How can a binder grip a small site where greasy side chains lie among polar groups and charges? The target, a carrier domain-containing protein from Mycobacteriales, presents this mixture across helices and loops. The binder is a nanobody, and both chains are numbered sequentially. All structures and binding outcomes here are computed predictions, not measurements.

Target: MPHPADDTLTHAVADLVAQATDGIIDVSSTETAGTSFADAGMTSLSFLRLVDALEIRYGIEIDLEHDIGSMRTVALIVEYLRAQGLP

Starting nanobody: DVQLVESGGGLVQPGGSLRLSCAASGFTFSDWDMSWFRQAPGKEREFIGAIDYSGSSTYYAVSEKGRFTISRDNSKNTLYLQMNSLRPEDTAVYYCAAGFFTGDIREEDGWIYWGQGTLVTVSS

This is the structural model for those sequences.
Amino acid sequence: MPHPADDTLTHAVADLVAQATDGIIDVSSTETAGTSFADAGMTSLSFLRLVDALEIRYGIEIDLEHDIGSMRTVALIVEYLRAQGLP
Amino acid sequence: DVQLVESGGGLVQPGGSLRLSCAASGFTFSDWDMSWFRQAPGKEREFIGAIDYSGSSTYYAVSEKGRFTISRDNSKNTLYLQMNSLRPEDTAVYYCAAGFFTGDIREEDGWIYWGQGTLVTVSS
């Protein structure tokens, strides 16, 4: 069941990235969904804002100590959210 | 609980060498970027260098280039700092830190977890 939910969830996560970075990082396309946040210049403070926004938006707890490898790109976050049962 | 524990500090003569270790637990070490900082008395913490989660990329403060080497062994959950040609101005408490590579790796605010520090004293 990947494709329609993929595009929708990808756009939702990318919007949260843009919000967390005050519009500085725009990774909204499938071609940019694999862009590393580190390569895009994401700061640690902006990243923690993103994590907080994801937890609030989706009602989840993110275990950064064990899951940070799943948080480096929009595409990886989408896969992580799907593993939690989200559309 | 995340723990970072530095060791290997001590008294060394100028021109000497030390190898510091940082033992990590409570997180998936191989997914986290690591760094070394130091703090001399009365000064702010100063960035020494960082190494990415895989060990493929290292970054050093310009002033430390060529004397210090950062490495990691992900199978042992351990970060290392090899310090050569030590000078009295290298006297400081040395800290390891864990985080992720971002646009702020040189700032202490860019790192999430910190060790308690190990003292290095360079003196005759």

Each round makes substitutions in the template, the best nanobody so far.

## Round 1

Q: Is G26P+W32S predicted to bind less well than the template? In CDR1, G26 grazes target E65 and H66, while W32 packs against L64, E65 and I68 and hydrogen-bonds to the E65 backbone.

A: Yes, less well. No reliable pose emerges. Losing the ring or stiffening the loop could be responsible.

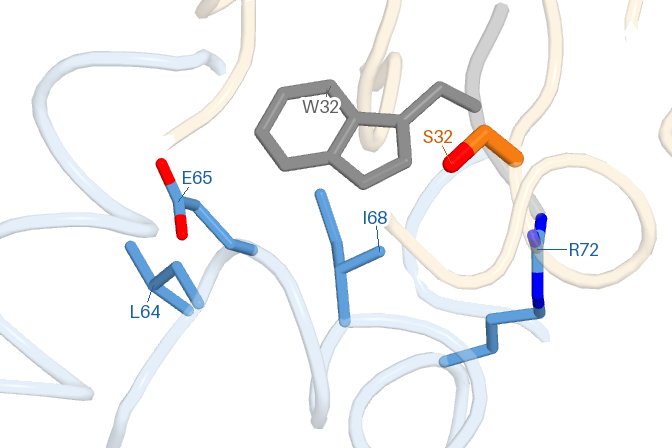
W32S (old side chain gray, new orange) is shown with target L64, E65, I68 and R72 (blue). Throughout, dashed lines are the polar contacts of just the one model drawn; the text counts only contacts that most of the models share.

## Round 2

Q: Does W32F, shrinking the ring against target L64, E65 and I68, outperform the template in predicted binding?

A: No, they perform alike, so the template stays. F32 keeps target E65 and I68 but loses L64 and the hydrogen bond. Shifts in CDR3, where F101 gains target M42 and F47, may compensate.

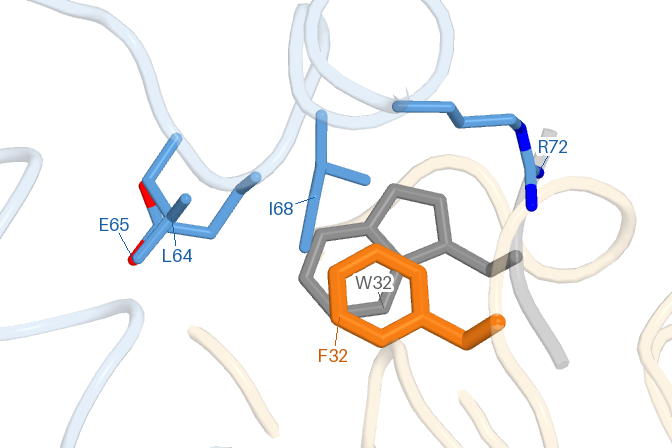
W32F is shown with target L64, E65, I68 and R72.

## Round 3

Q: Does W32Y+D104H improve complementarity? Besides changing that same ring, it replaces CDR3's D104, which touches target T43 and hydrogen-bonds to the S44 backbone.

A: No, predicted binding worsens. The variant cannot be placed reliably, so contacts cannot explain why.

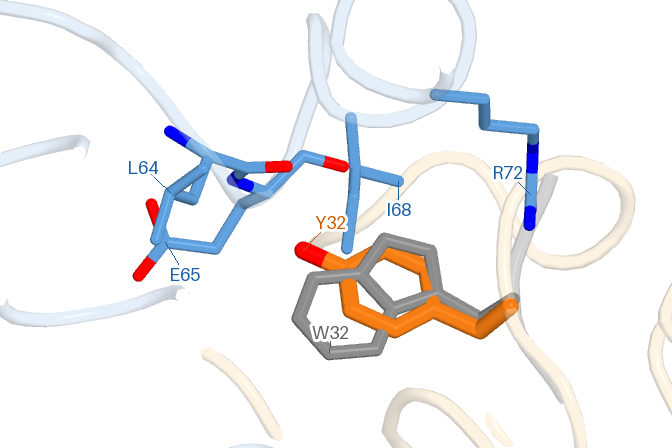
W32Y, overlaid on the earlier pose, is shown with target L64, E65, I68 and R72.

## Round 4

Q: Is D109G, removing a CDR3 carboxylate that skims target S44, expected to bind less well?

A: No, about as well, and the template stays. G109 just brushes target L45, suggesting a peripheral position.

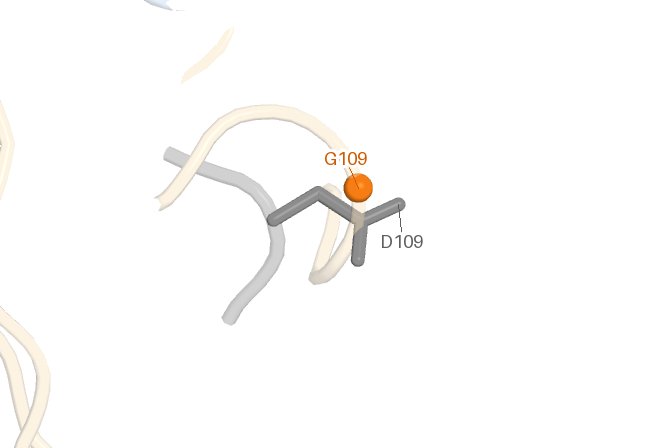
D109G is shown, with no target residue close enough to draw.

## Round 5

Q: Does G103L+Y113K outperform the template? In CDR3, G103 makes a backbone-to-backbone hydrogen bond with target M42, while Y113 touches and hydrogen-bonds to target E65.

A: No, it is predicted to underperform. Its placement is uncertain. Leucine may distort the loop, or lysine may replace the ring poorly despite its complementary charge.

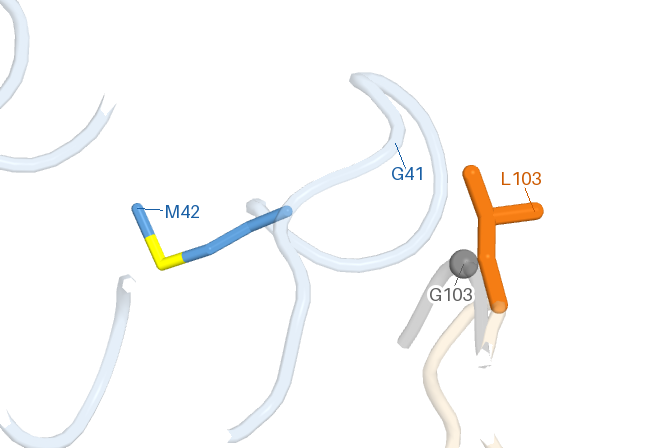
G103L is shown with target G41 and M42.

## Round 6

Q: Does F100S+G103D improve the fit? CDR3's F100 rests against target S44, F47 and I68, and G103 bonds to target M42.

A: No, modelled binding worsens. No dependable pose appears. Serine probably sacrifices hydrophobic packing, though replacing glycine could also hurt.

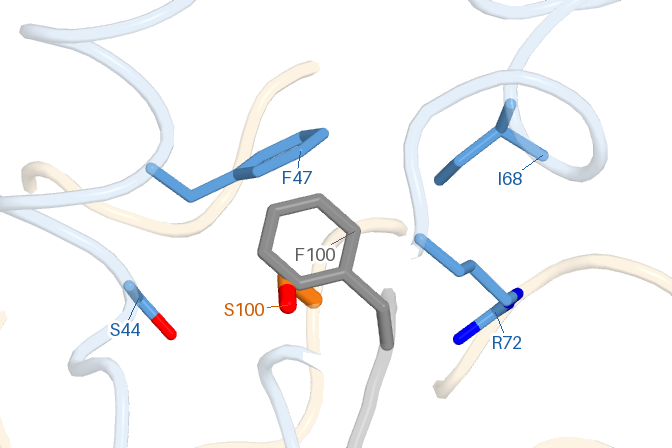
F100S is shown with target S44, F47, I68 and R72.

## Round 7

Q: Is T28M+G110L predicted to bind less well? The backbones of T28 (CDR1) and G110 (CDR3) hydrogen-bond to target E65 and S44, respectively.

A: Yes, less well. The pose is unresolved, but bulkier side chains might disturb these close backbone approaches.

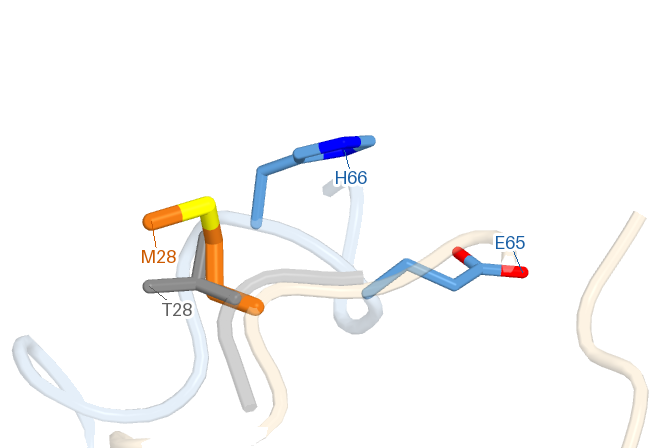
T28M is shown with target E65 and H66.

## Round 8

Q: Does G26E+D33N outperform the template? In CDR1, G26 grazes target E65 and H66, and D33 grazes target R72.

A: Yes, it outperforms in predicted binding and becomes the template. E26 remains marginal, and N33 has no persistent contact. Binder F100 gains target L48, and F101 gains A38 and M42, while W32 and T102 lose contacts. The benefit may be indirect, through reseating CDR3.

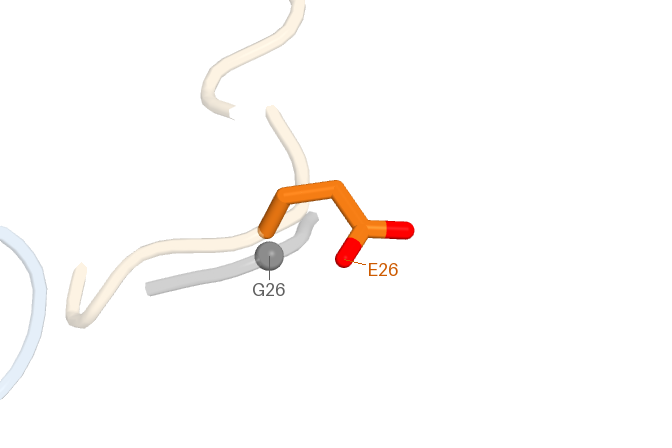
G26E is shown, with no target residue near enough to draw.

## Round 9

Q: Does W32F+T102L improve complementarity? W32 now lies against target E65 and I68, while CDR3's T102 has no stable partner.

A: Yes, predicted binding improves, and both substitutions carry forward. F32 keeps those contacts, and L102 brushes target M42. The backbones of binder F100 and F101 gain hydrogen bonds to target S44, and G103 bonds to M42, although D104 loses its S44 bond and Y113 leaves E65. Better backbone pairing may explain the gain, which neither substitution can claim alone.

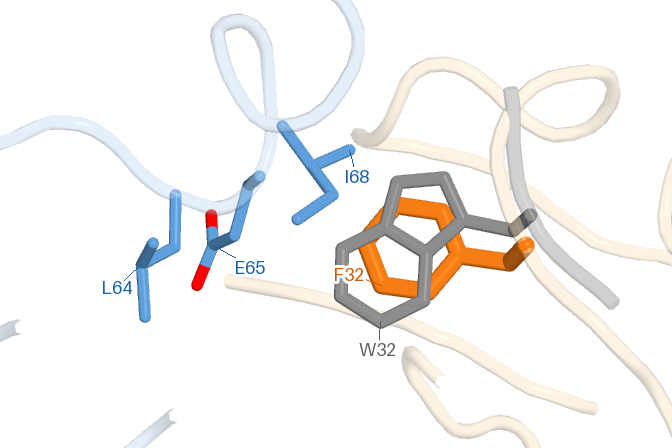
W32F is shown with target L64, E65 and I68.

## Round 10

Q: Is F100I+F101L expected to bind less well? F100 packs against target S44, F47, L48, L64 and I68, and F101 against target F37, A38, M42, T43, F47 and I68.

A: Yes, far less well. No convincing pose remains. Smaller, branched side chains probably cannot cover this surface as the rings do.

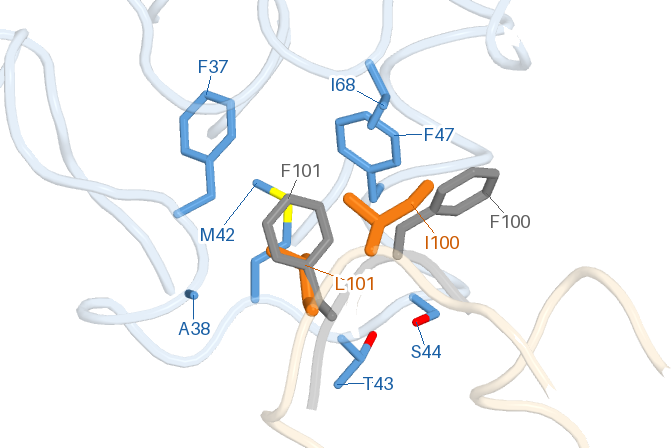
F100I+F101L is shown with target residues including F37, M42, F47 and I68.

## Round 11

Q: Does F101L+I112L outperform the template? F101 covers the patch around target F37 and M42, while CDR3's I112 meets target S44 and L48.

A: No, it is predicted to underperform badly. Its position is uncertain. The two latest setbacks share F101L, which casts suspicion on it without isolating it.

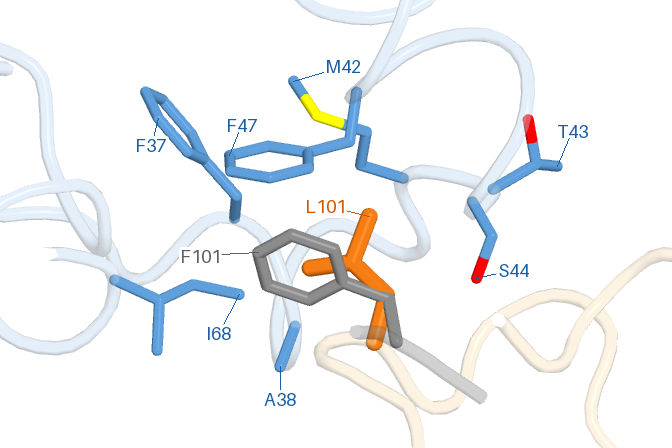
F101L is shown with target residues including F37, M42 and F47.

## Round 12

Q: Does I105R+D109G improve the fit? In CDR3, I105 makes no lasting contact, and D109 now touches target L45.

A: Yes, computed binding improves, and both join the template. Neither new residue holds the target, but binder D104 gains hydrogen bonds to the target's S44 and L45 backbone, while I112 loses S44. The loop may settle differently. D109G was neutral in an earlier template, so credit remains uncertain.

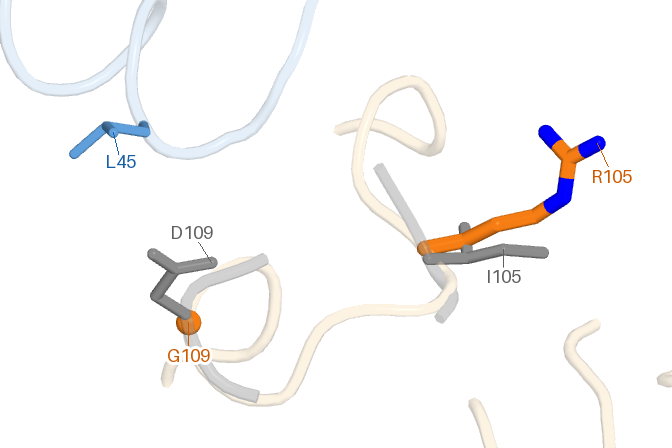
I105R+D109G is shown with target L45.

## Round 13

Q: Is F101L+Y113H predicted to bind less well? F101 contacts target F37, A38, M42, T43 and F47 and bonds to S44, while Y113 again touches target E65.

A: Yes, far less well. L101 loses target F37, F47 and the S44 bond, H113 only skims E65, and binder F100 also releases S44. Lost packing between aromatic rings plausibly contributes.

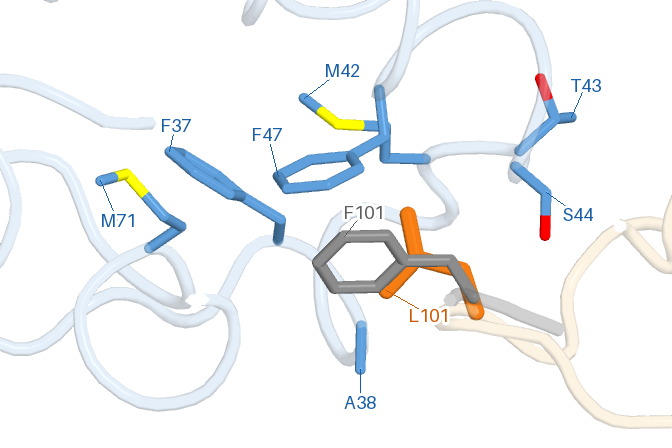
F101L is shown with target residues including F37, S44 and F47.

## Round 14

Q: Does I112F, enlarging a side chain that rests only on target L48, outperform the template?

A: Yes, it outperforms in predicted binding and is kept. F112 spans target S44, L45 and L48, and binder D104 adds packing against S44. The broader ring probably covers the helix's leucines better.

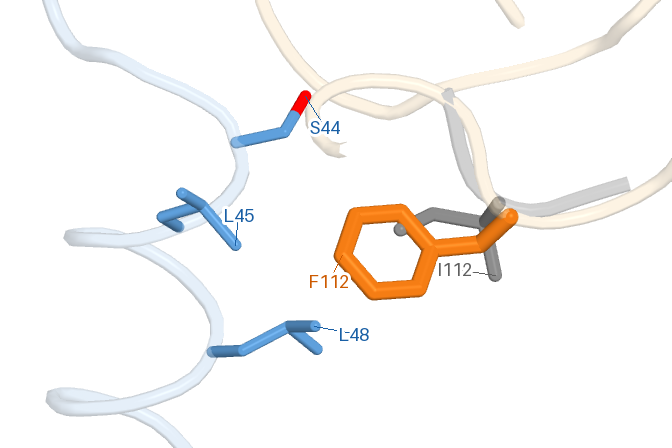
I112F is shown with target S44, L45 and L48.

## Round 15

Q: Does F32W, restoring tryptophan where phenylalanine touches target E65 and I68, improve complementarity?

A: No, predicted binding worsens sharply. W32 keeps only I68. Despite new contacts elsewhere, binder F100 loses target S44 and L48 and meets R72. Since the rings performed alike in round 2, tryptophan's bulk seems costly specifically in this remodelled interface.

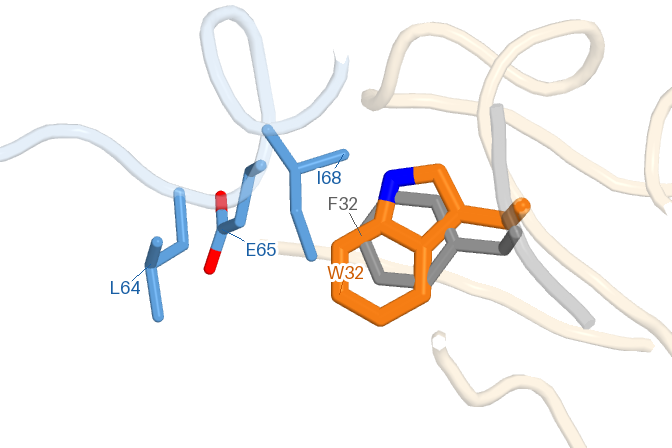
F32W is shown with target L64, E65 and I68.

## Round 16

Q: Is F101M+F112L expected to bind less well? F101 covers the patch around target A38 and F47, and F112 spans target S44, L45 and L48.

A: Yes, far less well. M101 retains much of the packing but loses target A38 and the S44 hydrogen bond. L112 keeps only L48, and binder F100 loses S44 and L48. Hydrophobicity alone appears insufficient to seat the loop.

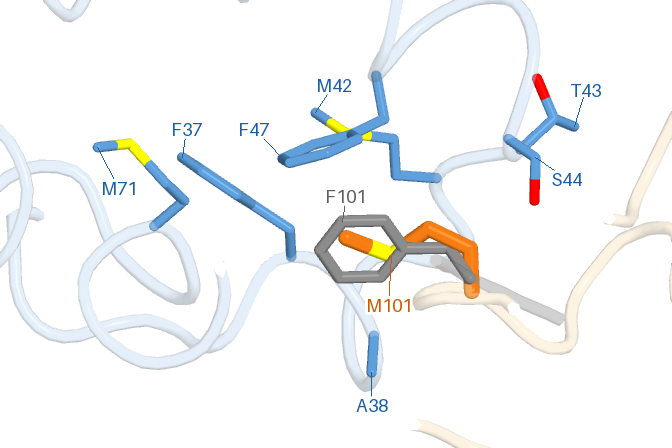
F101M is shown with target residues including F37, A38 and F47.

## What the target wants

The best design comes from round 14. It carries G26E+W32F+D33N+T102L+I105R+D109G+I112F and is predicted to bind far better than the start.

Final nanobody: DVQLVESGGGLVQPGGSLRLSCAASEFTFSDFNMSWFRQAPGKEREFIGAIDYSGSSTYYAVSEKGRFTISRDNSKNTLYLQMNSLRPEDTAVYYCAAGFFLGDRREEGGWFYWGQGTLVTVSS

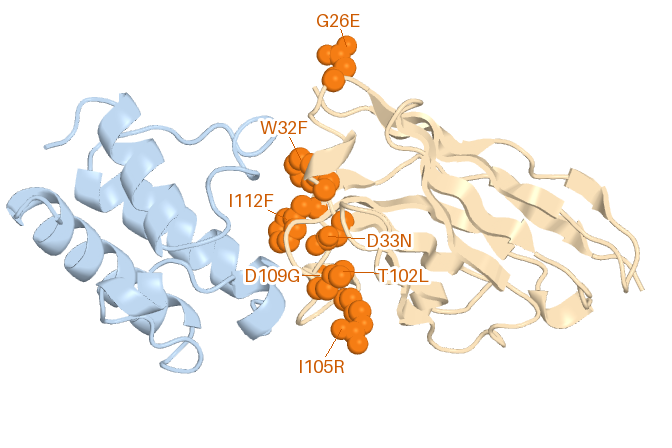
The final complex shows the target in pale blue, the binder in pale orange and changed side chains as orange spheres.

The predictions favor phenylalanines at binder positions 100, 101 and 112, covering the target's hydrophobic surface around F37, M42, L45, F47, L48 and I68. Of these, only position 112 is tested alone. Beside them, binder position 32 prefers phenylalanine to tryptophan.

Polar contacts frame the rings. The backbones of binder F100, F101 and G110 bond to target S44, while binder D104 offers its carboxylate to the S44 and L45 backbone. Binder G103 and T28 pair with the backbones of target M42 and E65, and binder D31 forms a salt bridge with target R72.

The predictions favor keeping glycine at 103 and 110 and avoiding nonaromatic replacements for the interface rings, although both lessons come from paired substitutions.